# Substitutions in an antibody Fv modelled against a HIT domain protein

The target was a HIT domain-containing protein from Oribacterium: MSADCIFCKIANGEIPAKTIYEDADFRVILDIAPGTPGHALILPKSHGEDLFSLDDAVLQKVFPLAKRVAKAIMKATGAKGCNIVQNNGEVAGQTVHHFHVHIIPRFGTEGNIVSWNPSGYADGEMEVLQEKMVKELHG

The starting Fv was: VH: QVQLVQSGAEVKKPGASVKVSCKASGYTFTSFLMHWVRQAPGQGLEWMGRINPKNGTTKYAPRLQDRVTMTRDTSTSTVYMELSSLRSEDTAVYYCARNYQTTMQYWGQGTTVTVSS VL: DVVMTQSPLSLPVTLGQPASISCKSSQSDKDSEYQPEYNWFQQRPGQSPRRLIYETSNRSSGVPDRFSGSGSGTDFTLKISRVEAEDVGVYYCMQRSYTLSTFGQGTRLEIK

Backbone model:
Amino acid sequence: MSADCIFCKIANGEIPAKTIYEDADFRVILDIAPGTPGHALILPKSHGEDLFSLDDAVLQKVFPLAKRVAKAIMKATGAKGCNIVQNNGEVAGQTVHHFHVHIIPRFGTEGNIVSWNPSGYADGEMEVLQEKMVKELHG
Amino acid sequence: QVQLVQSGAEVKKPGASVKVSCKASGYTFTSFLMHWVRQAPGQGLEWMGRINPKNGTTKYAPRLQDRVTMTRDTSTSTVYMELSSLRSEDTAVYYCARNYQTTMQYWGQGTTVTVSS
Amino acid sequence: DVVMTQSPLSLPVTLGQPASISCKSSQSDKDSEYQPEYNWFQQRPGQSPRRLIYETSNRSSGVPDRFSGSGSGTDFTLKISRVEAEDVGVYYCMQRSYTLSTFGQGTRLEIK
Repeated sequence: MSADCIFCKIANGEIPAKTIYEDADFRVILDIAPGTPGHALILPKSHGEDLFSLDDAVLQKVFPLAKRVAKAIMKATGAKGCNIVQNNGEVAGQTVHHFHVHIIPRFGTEGNIVSWNPSGYADGEMEVLQEKMVKELHG
Repeated sequence: QVQLVQSGAEVKKPGASVKVSCKASGYTFTSFLMHWVRQAPGQGLEWMGRINPKNGTTKYAPRLQDRVTMTRDTSTSTVYMELSSLRSEDTAVYYCARNYQTTMQYWGQGTTVTVSS
Repeated sequence: DVVMTQSPLSLPVTLGQPASISCKSSQSDKDSEYQPEYNWFQQRPGQSPRRLIYETSNRSSGVPDRFSGSGSGTDFTLKISRVEAEDVGVYYCMQRSYTLSTFGQGTRLEIK
């Protein structure tokens, strides 16, 4: 899998991509099919399929880098905001099974990119779910 | 500071092999590709190939692929280039060069290989 | 096989004057999913090569702003706005395709 992983090859420099940042752990590239101008991907050089399998030493560096890169992208593009998106599992929209973070500049003209339809709980269901979730975190 | 220190000059006869080393320091060895580039006397630069030190995978220039082998030793942070079946045309300075932002940014000092009878 | 052709091959320049070096690729990058990228390298006498420009127009760290790169398609140019004595050497363009790299034949810049 990692030997055939396209994001491993891109992150490690085997496949060329428009690179805006590189260090020992990451490569940040422009997405070739952007949601908005300046849409970037943070790619770890180590292979982990998702949030749950990525090495914690690398994972702890992701948001500090995302903050730095997003600030630079917003300044360069004039974006009014941005989305930071990391998908886990195909049902959540993950199509390449190599952990990656999207930085998507927002201008206010492009419509919905990250959204959901609000719903609600029946009486008592929220508290039951809360208890189950708390148990799993203490477990 | 990134440093690439290469092994010393070599004199070889036609038909022999040569193995040049490049010791890396000042950075995470496995995180960046290493290239080899050579330059015959009075001639231009010729890209020979590259190795990914993380997993040892290689890509070679088609003209050299039958004669060149690149390897690495992660415990000593060293890459090697071996060129076999040497000819007088292989007389050159051989450089290792580390990738950064897509291509060769940091270069070794060069290793002179002379092939003569 | 890609061929990178530089012009001129020899470039005598008066100190303080501009210099321009052209490079042409034998292959167009518009039909490839993985677009090749273009670089310029300097080699001063007796020294290892030094990358000046990557991805057509980006100066590498520590490269003076008198160096600039431009181009599109198959035609690429390195310019030096005012040549200094330390600029003497040989200049190489290079294409990086998917997994291969190809240098031009070099342009020797000399002070006349």

The site was mostly loop, spanning G13 to T19 and E22 to A24, with R27 and K45 nearby; E22 and R27 lay on strands. Binder residues carry H: (heavy) or L: (light), target residues have no prefix, and numbering is sequential along each chain. Binding was never measured, and every structure and outcome here came from prediction. Each design was made from, and compared with, the best so far, called the working design.

## Design 1: H:T102N

In CDR-H3, H:T102 only grazed A17, T19, E22 and R27. The H:T102N form was predicted to grip the target about as tightly as the starting Fv, and was not kept. The asparagine packed against P16 and hydrogen-bonded to R27 and the A17 backbone, but these contacts brought no evident gain.

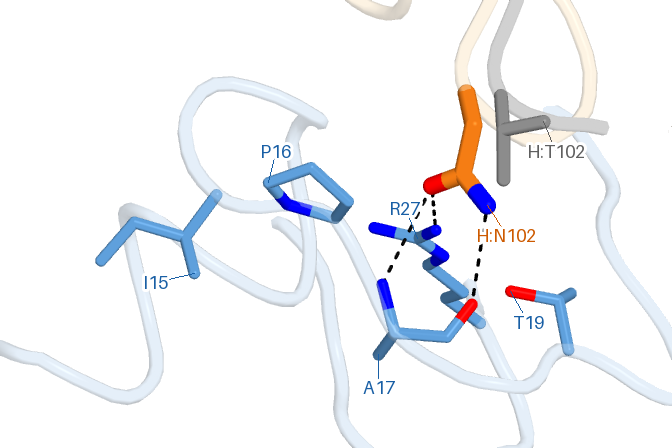
H:T102N near P16, A17 and R27, with the old side chain gray, the new one orange and target residues blue. The close-ups each come from a single predicted structure, whose polar contacts are dashed; the text follows the consensus of the predictions, so the two can differ.

## Design 2: H:L33H + H:R50D + H:K54Y

H:L33 in CDR-H1 rested on G13 and E14. In CDR-H2, H:R50 formed a salt bridge with E14, and H:K54 brushed N12 and K45. If these substitutions were made, binding would be expected to suffer severely. No reliable pose emerged. Aspartate plausibly repelled E14, although the charge reversal was not tested alone.

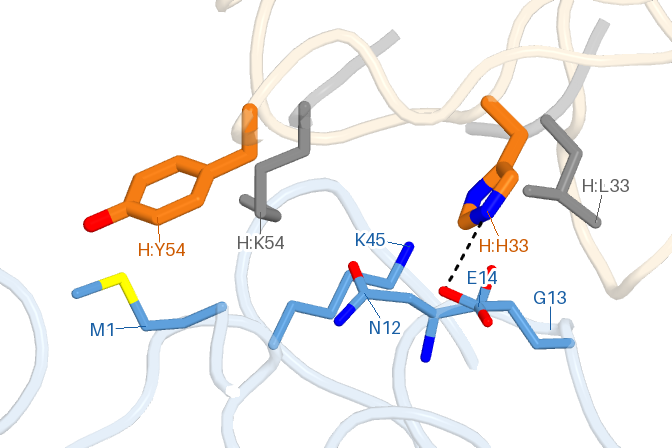
H:L33H and H:K54Y beside N12, G13, E14 and K45.

## Design 3: H:S31T + H:R50E + H:K54V

H:S31 in CDR-H1 lay against A24, hydrogen-bonded to that residue's backbone, and bonded to K45 through its own. H:R50 paired with E14, while H:K54 made only glancing contacts. The prediction placed this design far below the working design, with no dependable pose. An acid again replaced the partner of E14, suggesting repulsion, though the other substitutions may have contributed.

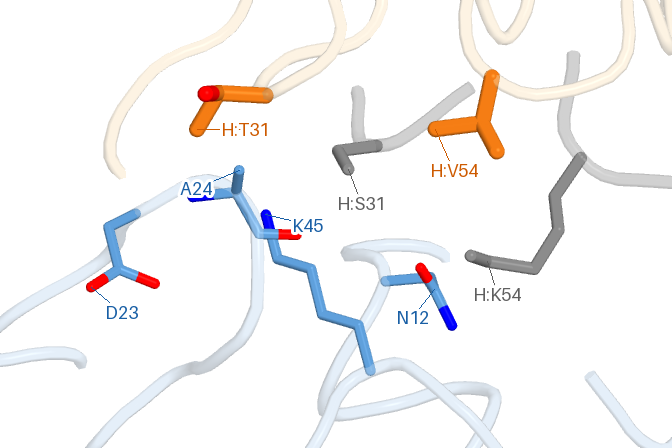
H:S31T and H:K54V near N12, D23, A24 and K45.

## Design 4: H:S31E + L:Q35F + L:E55L

H:S31 sat against A24, L:Q35 in CDR-L1 skimmed P16, and L:E55 in CDR-L2 leaned on K18. Introducing these substitutions greatly decreased predicted affinity. The Fv could not be placed with confidence. Glutamate may have fitted poorly near acidic D23, and leucine removed a negative charge beside K18.

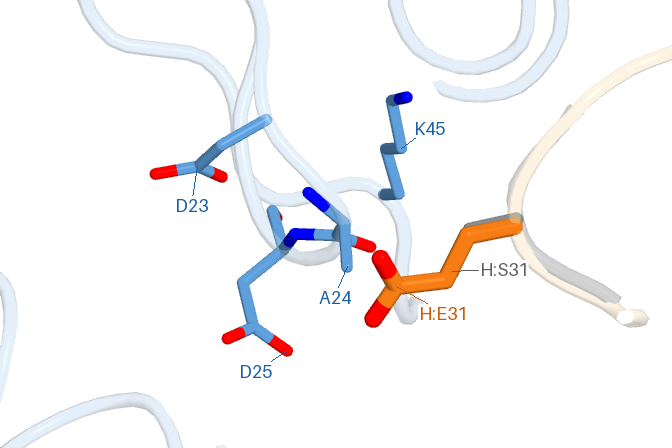
H:S31E laid onto the earlier design's pose, near D23, A24, D25 and K45.

## Design 5: H:Q105H + L:E33Y + L:R96W

L:R96 in CDR-L3 hydrogen-bonded to the backbone of G13 and E14 and touched P16. H:Q105 (CDR-H3) and L:E33 (CDR-L1) had no lasting target contact. The sequence containing these substitutions was predicted to bind more loosely. Tryptophan covered G13 through P16, L:Y33 reached the target's I32, and H:H105 stayed unengaged. The added packing apparently could not replace arginine's hydrogen bonds.

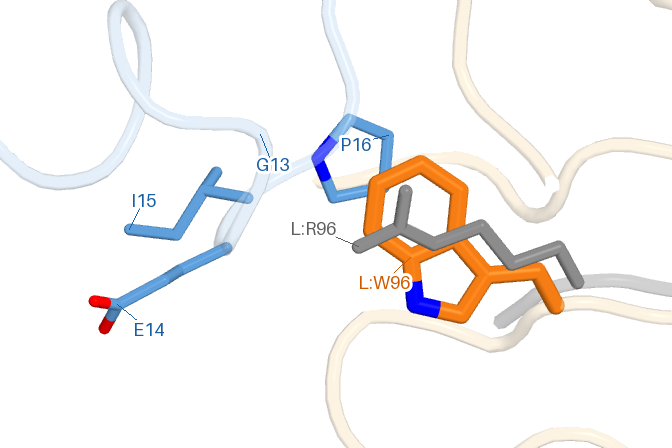
L:R96W beside G13, E14, I15 and P16.

## Design 6: H:S31Y

Tyrosine replaced the small serine that engaged A24 and K45. With this substitution, binding was expected to be badly compromised, so the starting Fv remained the working design. No trustworthy pose was obtained, but the likeliest reading was that the ring had too little room where serine had reached the target backbone.

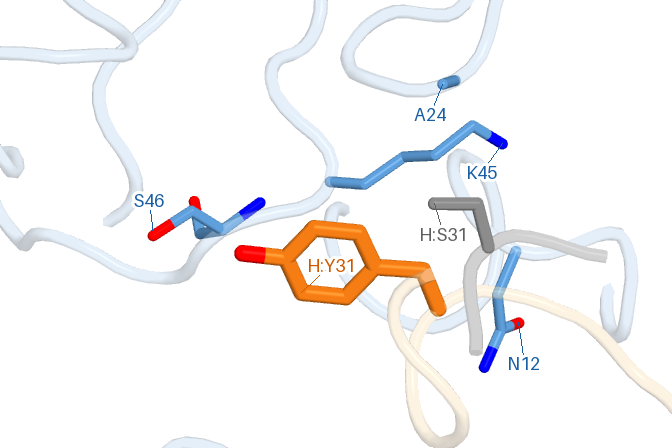
H:S31Y near N12, A24, K45 and S46.

## Design 7: H:T57S + H:T102N + L:Q35E

All three original residues made light contact: H:T57 (CDR-H2) with E14, H:T102 with A17, T19, E22 and R27, and L:Q35 with P16. If these substitutions were made, binding would be expected to improve, and this became the working design. H:N102 repeated its contacts from design 1, H:S57 still grazed E14, and L:E35 had no stable partner. Since H:T102N alone had been neutral, the contacts did not explain the gain.

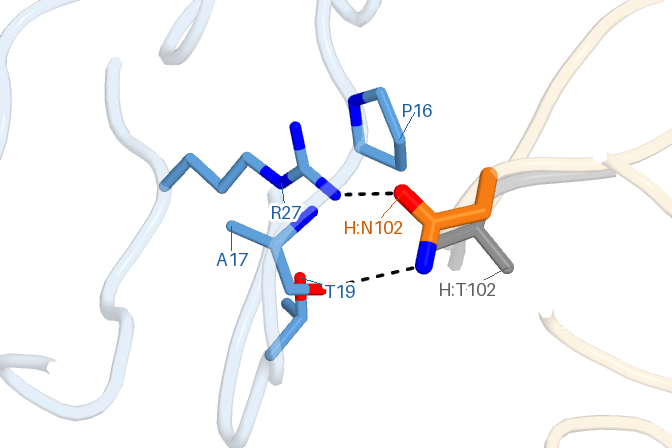
H:T102N among P16, A17, T19 and R27.

## Design 8: L:R96A

Alanine replaced the arginine that held the G13 and E14 backbone and lay against P16. Modelling put L:R96A far below the working design. No credible pose remained. A methyl group cannot donate hydrogen bonds to backbone carbonyls, so this single substitution suggested that the arginine anchored the loop.

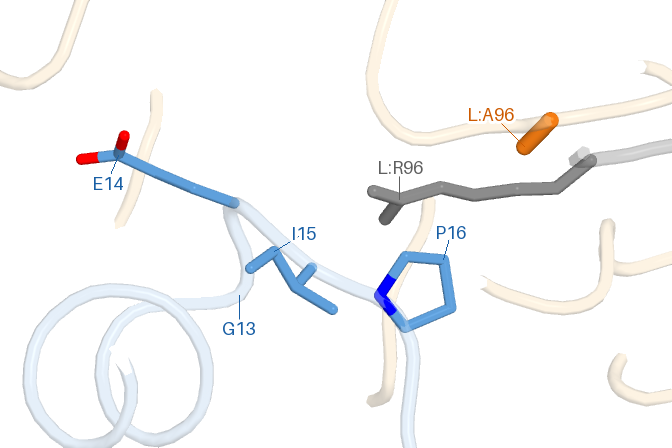
L:R96A facing G13 through P16.

## Design 9: H:Y100F + L:P36V + L:S97G

In the working design, H:Y100 (CDR-H3) packed against E22 and hydrogen-bonded to its backbone. L:P36 (CDR-L1) lacked persistent contact, and L:S97 (CDR-L3) brushed P16. Introducing these substitutions increased predicted affinity, and all three were carried forward. Phenylalanine kept the packing without the hydrogen bond, while the light-chain replacements added no contacts themselves. L:E35, however, gained a salt bridge with K18, perhaps because losing the neighbouring proline let its loop adjust. No one substitution could be credited.

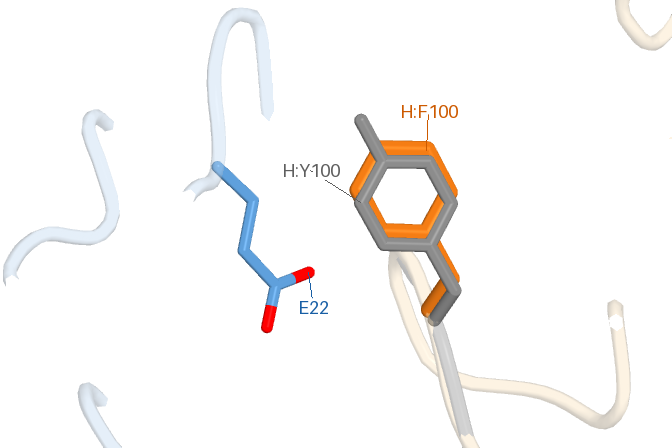
H:Y100F beside E22.

## Design 10: H:Q101V

H:Q101 in CDR-H3 hydrogen-bonded to E22 through its own backbone. The sequence containing H:Q101V bound more tightly in the model and became the working design. Valine kept that bond, added a backbone bond to R27 and packed against T19, although H:N102 lost its bond to R27. The branched hydrophobic side chain probably suited the methyl group of T19.

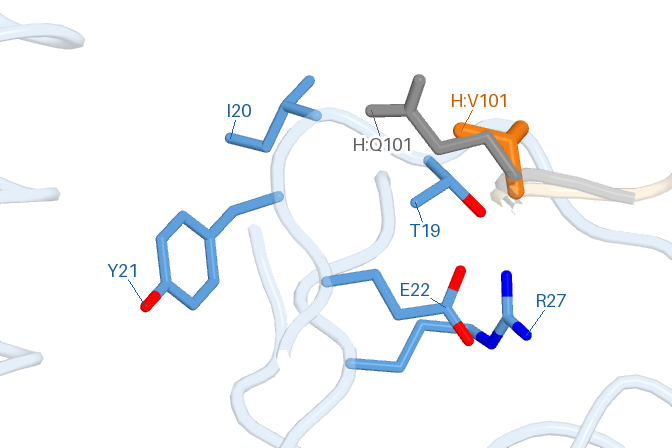
H:Q101V near T19, E22 and R27.

## Design 11: L:R96S

Serine was tried in place of the arginine that contacted G13, E14 and P16. The L:R96S form was predicted to grip less tightly and was set aside. Serine only skimmed P16, and H:V101 lost its bond to R27. A new salt bridge from L:E37 to K18 and a hydrogen bond from L:Y98 to K9 did not compensate. Though polar, serine was presumably too short to reach the loop backbone.

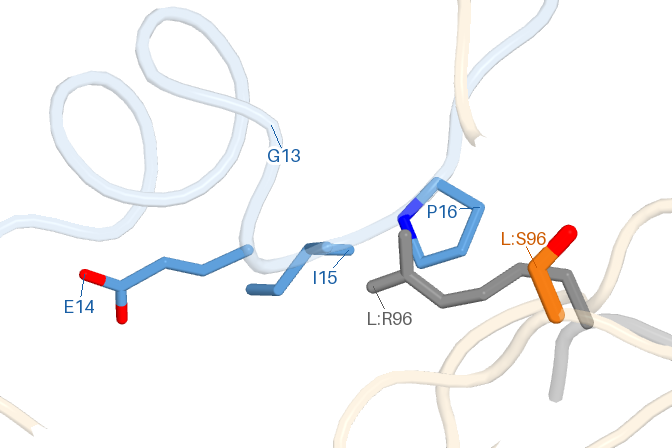
L:R96S alongside G13 through P16.

## Design 12: H:L33I + H:K54I + L:Y98N

H:L33 rested on G13 and E14, H:K54 now on M1, and L:Y98 (CDR-L3) on I15. Were these substitutions made, binding would be expected to weaken. Both isoleucines preserved the earlier contacts, whereas asparagine merely brushed E14, I15 and P16. Loss of aromatic packing against I15 was the likeliest cause, though it was not isolated.

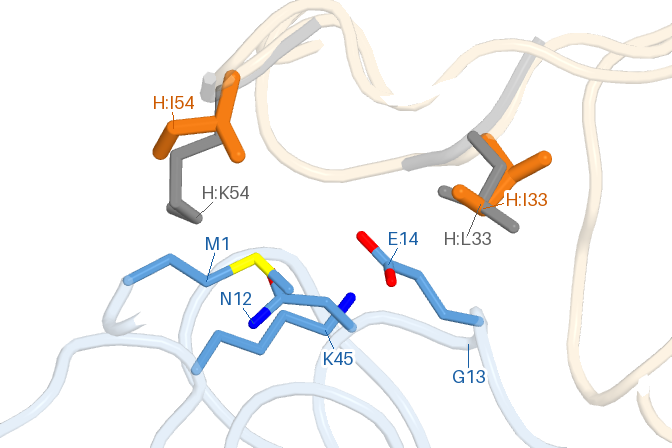
H:L33I and H:K54I near M1, G13 and E14.

## Design 13: H:F100H + H:N102W + L:T99N

H:F100 lay against E22, H:N102 engaged P16 and the A17 backbone, and L:T99 (CDR-L3) had no regular contact. The computation placed this design far below the working design. Histidine scarcely reached E22, and L:N99 remained free. Tryptophan kept the A17 bond and covered P16, A17 and T19, and L:Y98 gained contacts with K9 and E14. However, H:V101 lost its packing against T19, as did L:R96 against P16, suggesting that the bulky indole displaced useful neighbours.

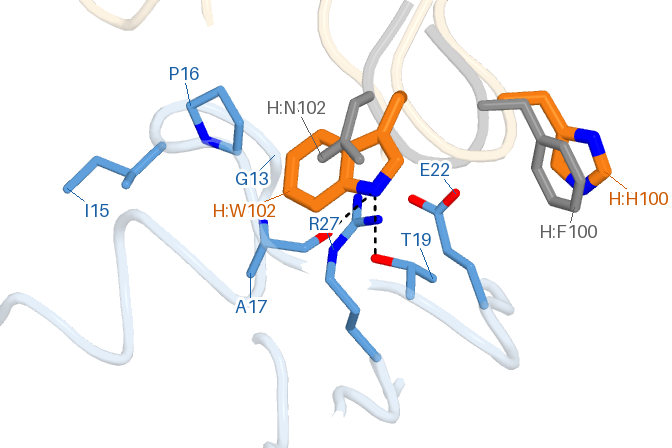
H:N102W and H:F100H near P16, A17, T19 and E22.

## Design 14: H:V101G + H:N102S + L:D29E

H:V101 contacted T19, E22 and R27, H:N102 contacted P16 and A17, and L:D29 (CDR-L1) had no consistent partner. Introducing these substitutions decreased computed affinity. Serine retained asparagine's contacts and added a bond to R27, and L:E29 stayed unengaged. Glycine kept only the backbone bond to E22, so lost T19 packing and greater flexibility were plausible causes.

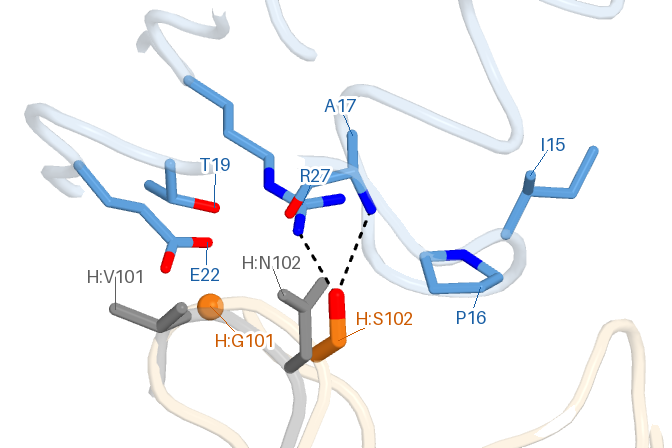
H:N102S and H:V101G near P16, A17, T19, E22 and R27.

## Design 15: H:V101R + H:N102S + L:T99E

The valine on T19 and the asparagine on P16 and A17 were again replaced, along with the unengaged L:T99. This sequence was predicted to bind with roughly unchanged tightness and was not adopted. Arginine kept the T19 packing and the backbone bond to E22, serine only grazed T19 and R27, and L:E99 found no partner. L:E37 gained contact with P16, and L:E55 with T19. Beside design 14, this supported a role for side-chain packing at heavy position 101.

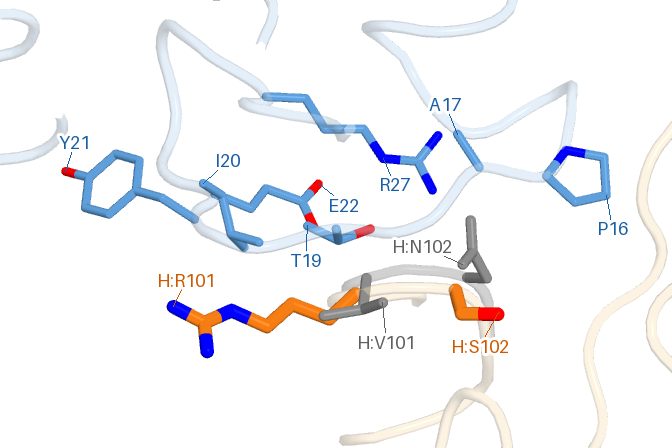
H:V101R and H:N102S near P16, T19, E22 and R27.

## Design 16: H:L33Q + H:N99D + L:R96V

H:L33 and L:R96 both engaged G13 and E14, while H:N99 (CDR-H3) lightly touched R27. This form was predicted to grip far less tightly and was dropped. Its pose was uncertain. Valine's inability to make arginine's hydrogen bonds fitted the earlier losses at that position, though the other substitutions could have added to the cost.

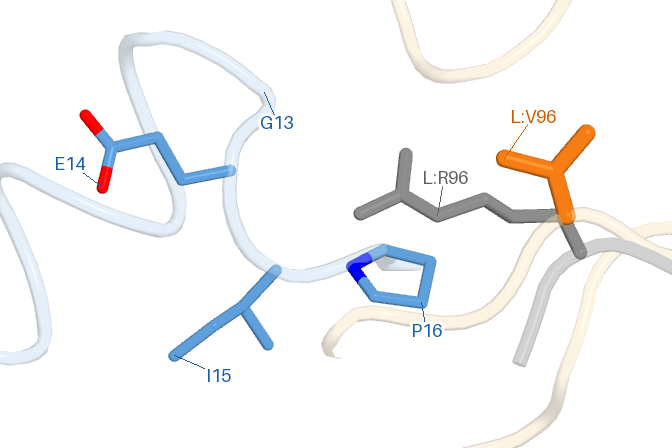
L:R96V laid onto the earlier design's pose, beside G13 through P16.

## The final design

Design 10 was the best overall and was predicted to bind far better than the start. It carried H:T57S + H:Y100F + H:Q101V + H:T102N + L:Q35E + L:P36V + L:S97G, and its interface was modelled with confidence.

Its sequence was: VH: QVQLVQSGAEVKKPGASVKVSCKASGYTFTSFLMHWVRQAPGQGLEWMGRINPKNGSTKYAPRLQDRVTMTRDTSTSTVYMELSSLRSEDTAVYYCARNFVNTMQYWGQGTTVTVSS VL: DVVMTQSPLSLPVTLGQPASISCKSSQSDKDSEYEVEYNWFQQRPGQSPRRLIYETSNRSSGVPDRFSGSGSGTDFTLKISRVEAEDVGVYYCMQRGYTLSTFGQGTRLEIK

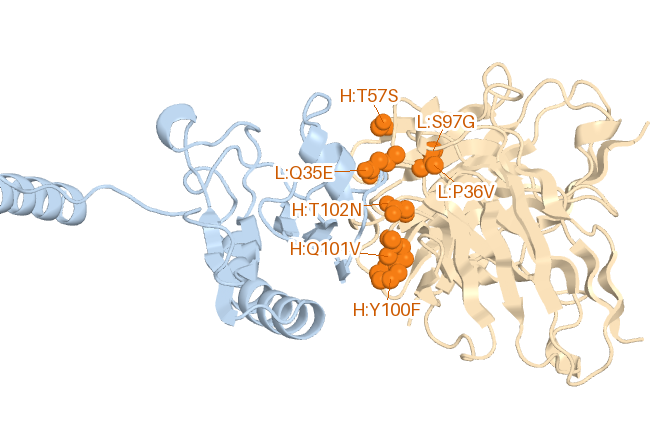
The final complex, with the target pale blue, the binder pale orange and side chains that differ from the start as orange spheres.

## What the predictions favored

The predictions favored a binder that held the G13 to P16 loop from both chains. The best-supported preference was for L:R96, a long hydrogen-bond donor to the loop backbone. Combined substitutions also pointed to a positive H:R50 opposite E14 and an aromatic L:Y98 on I15, with H:L33 and H:N52 completing that patch.

Across the rest of the site, they favored a small H:S31 beside A24, next to the ring of H:F32, and a side chain able to pack against T19, as H:V101 did. Flanking that valine, aromatic H:F100 lay on E22 and the modestly sized H:N102 met P16 and A17, though neither was shown to help alone.

The predictions argued against bulk at heavy position 31 and every tested replacement of L:R96. Less certainly, they also disfavored acids at heavy position 50, glycine at 101 and tryptophan at 102.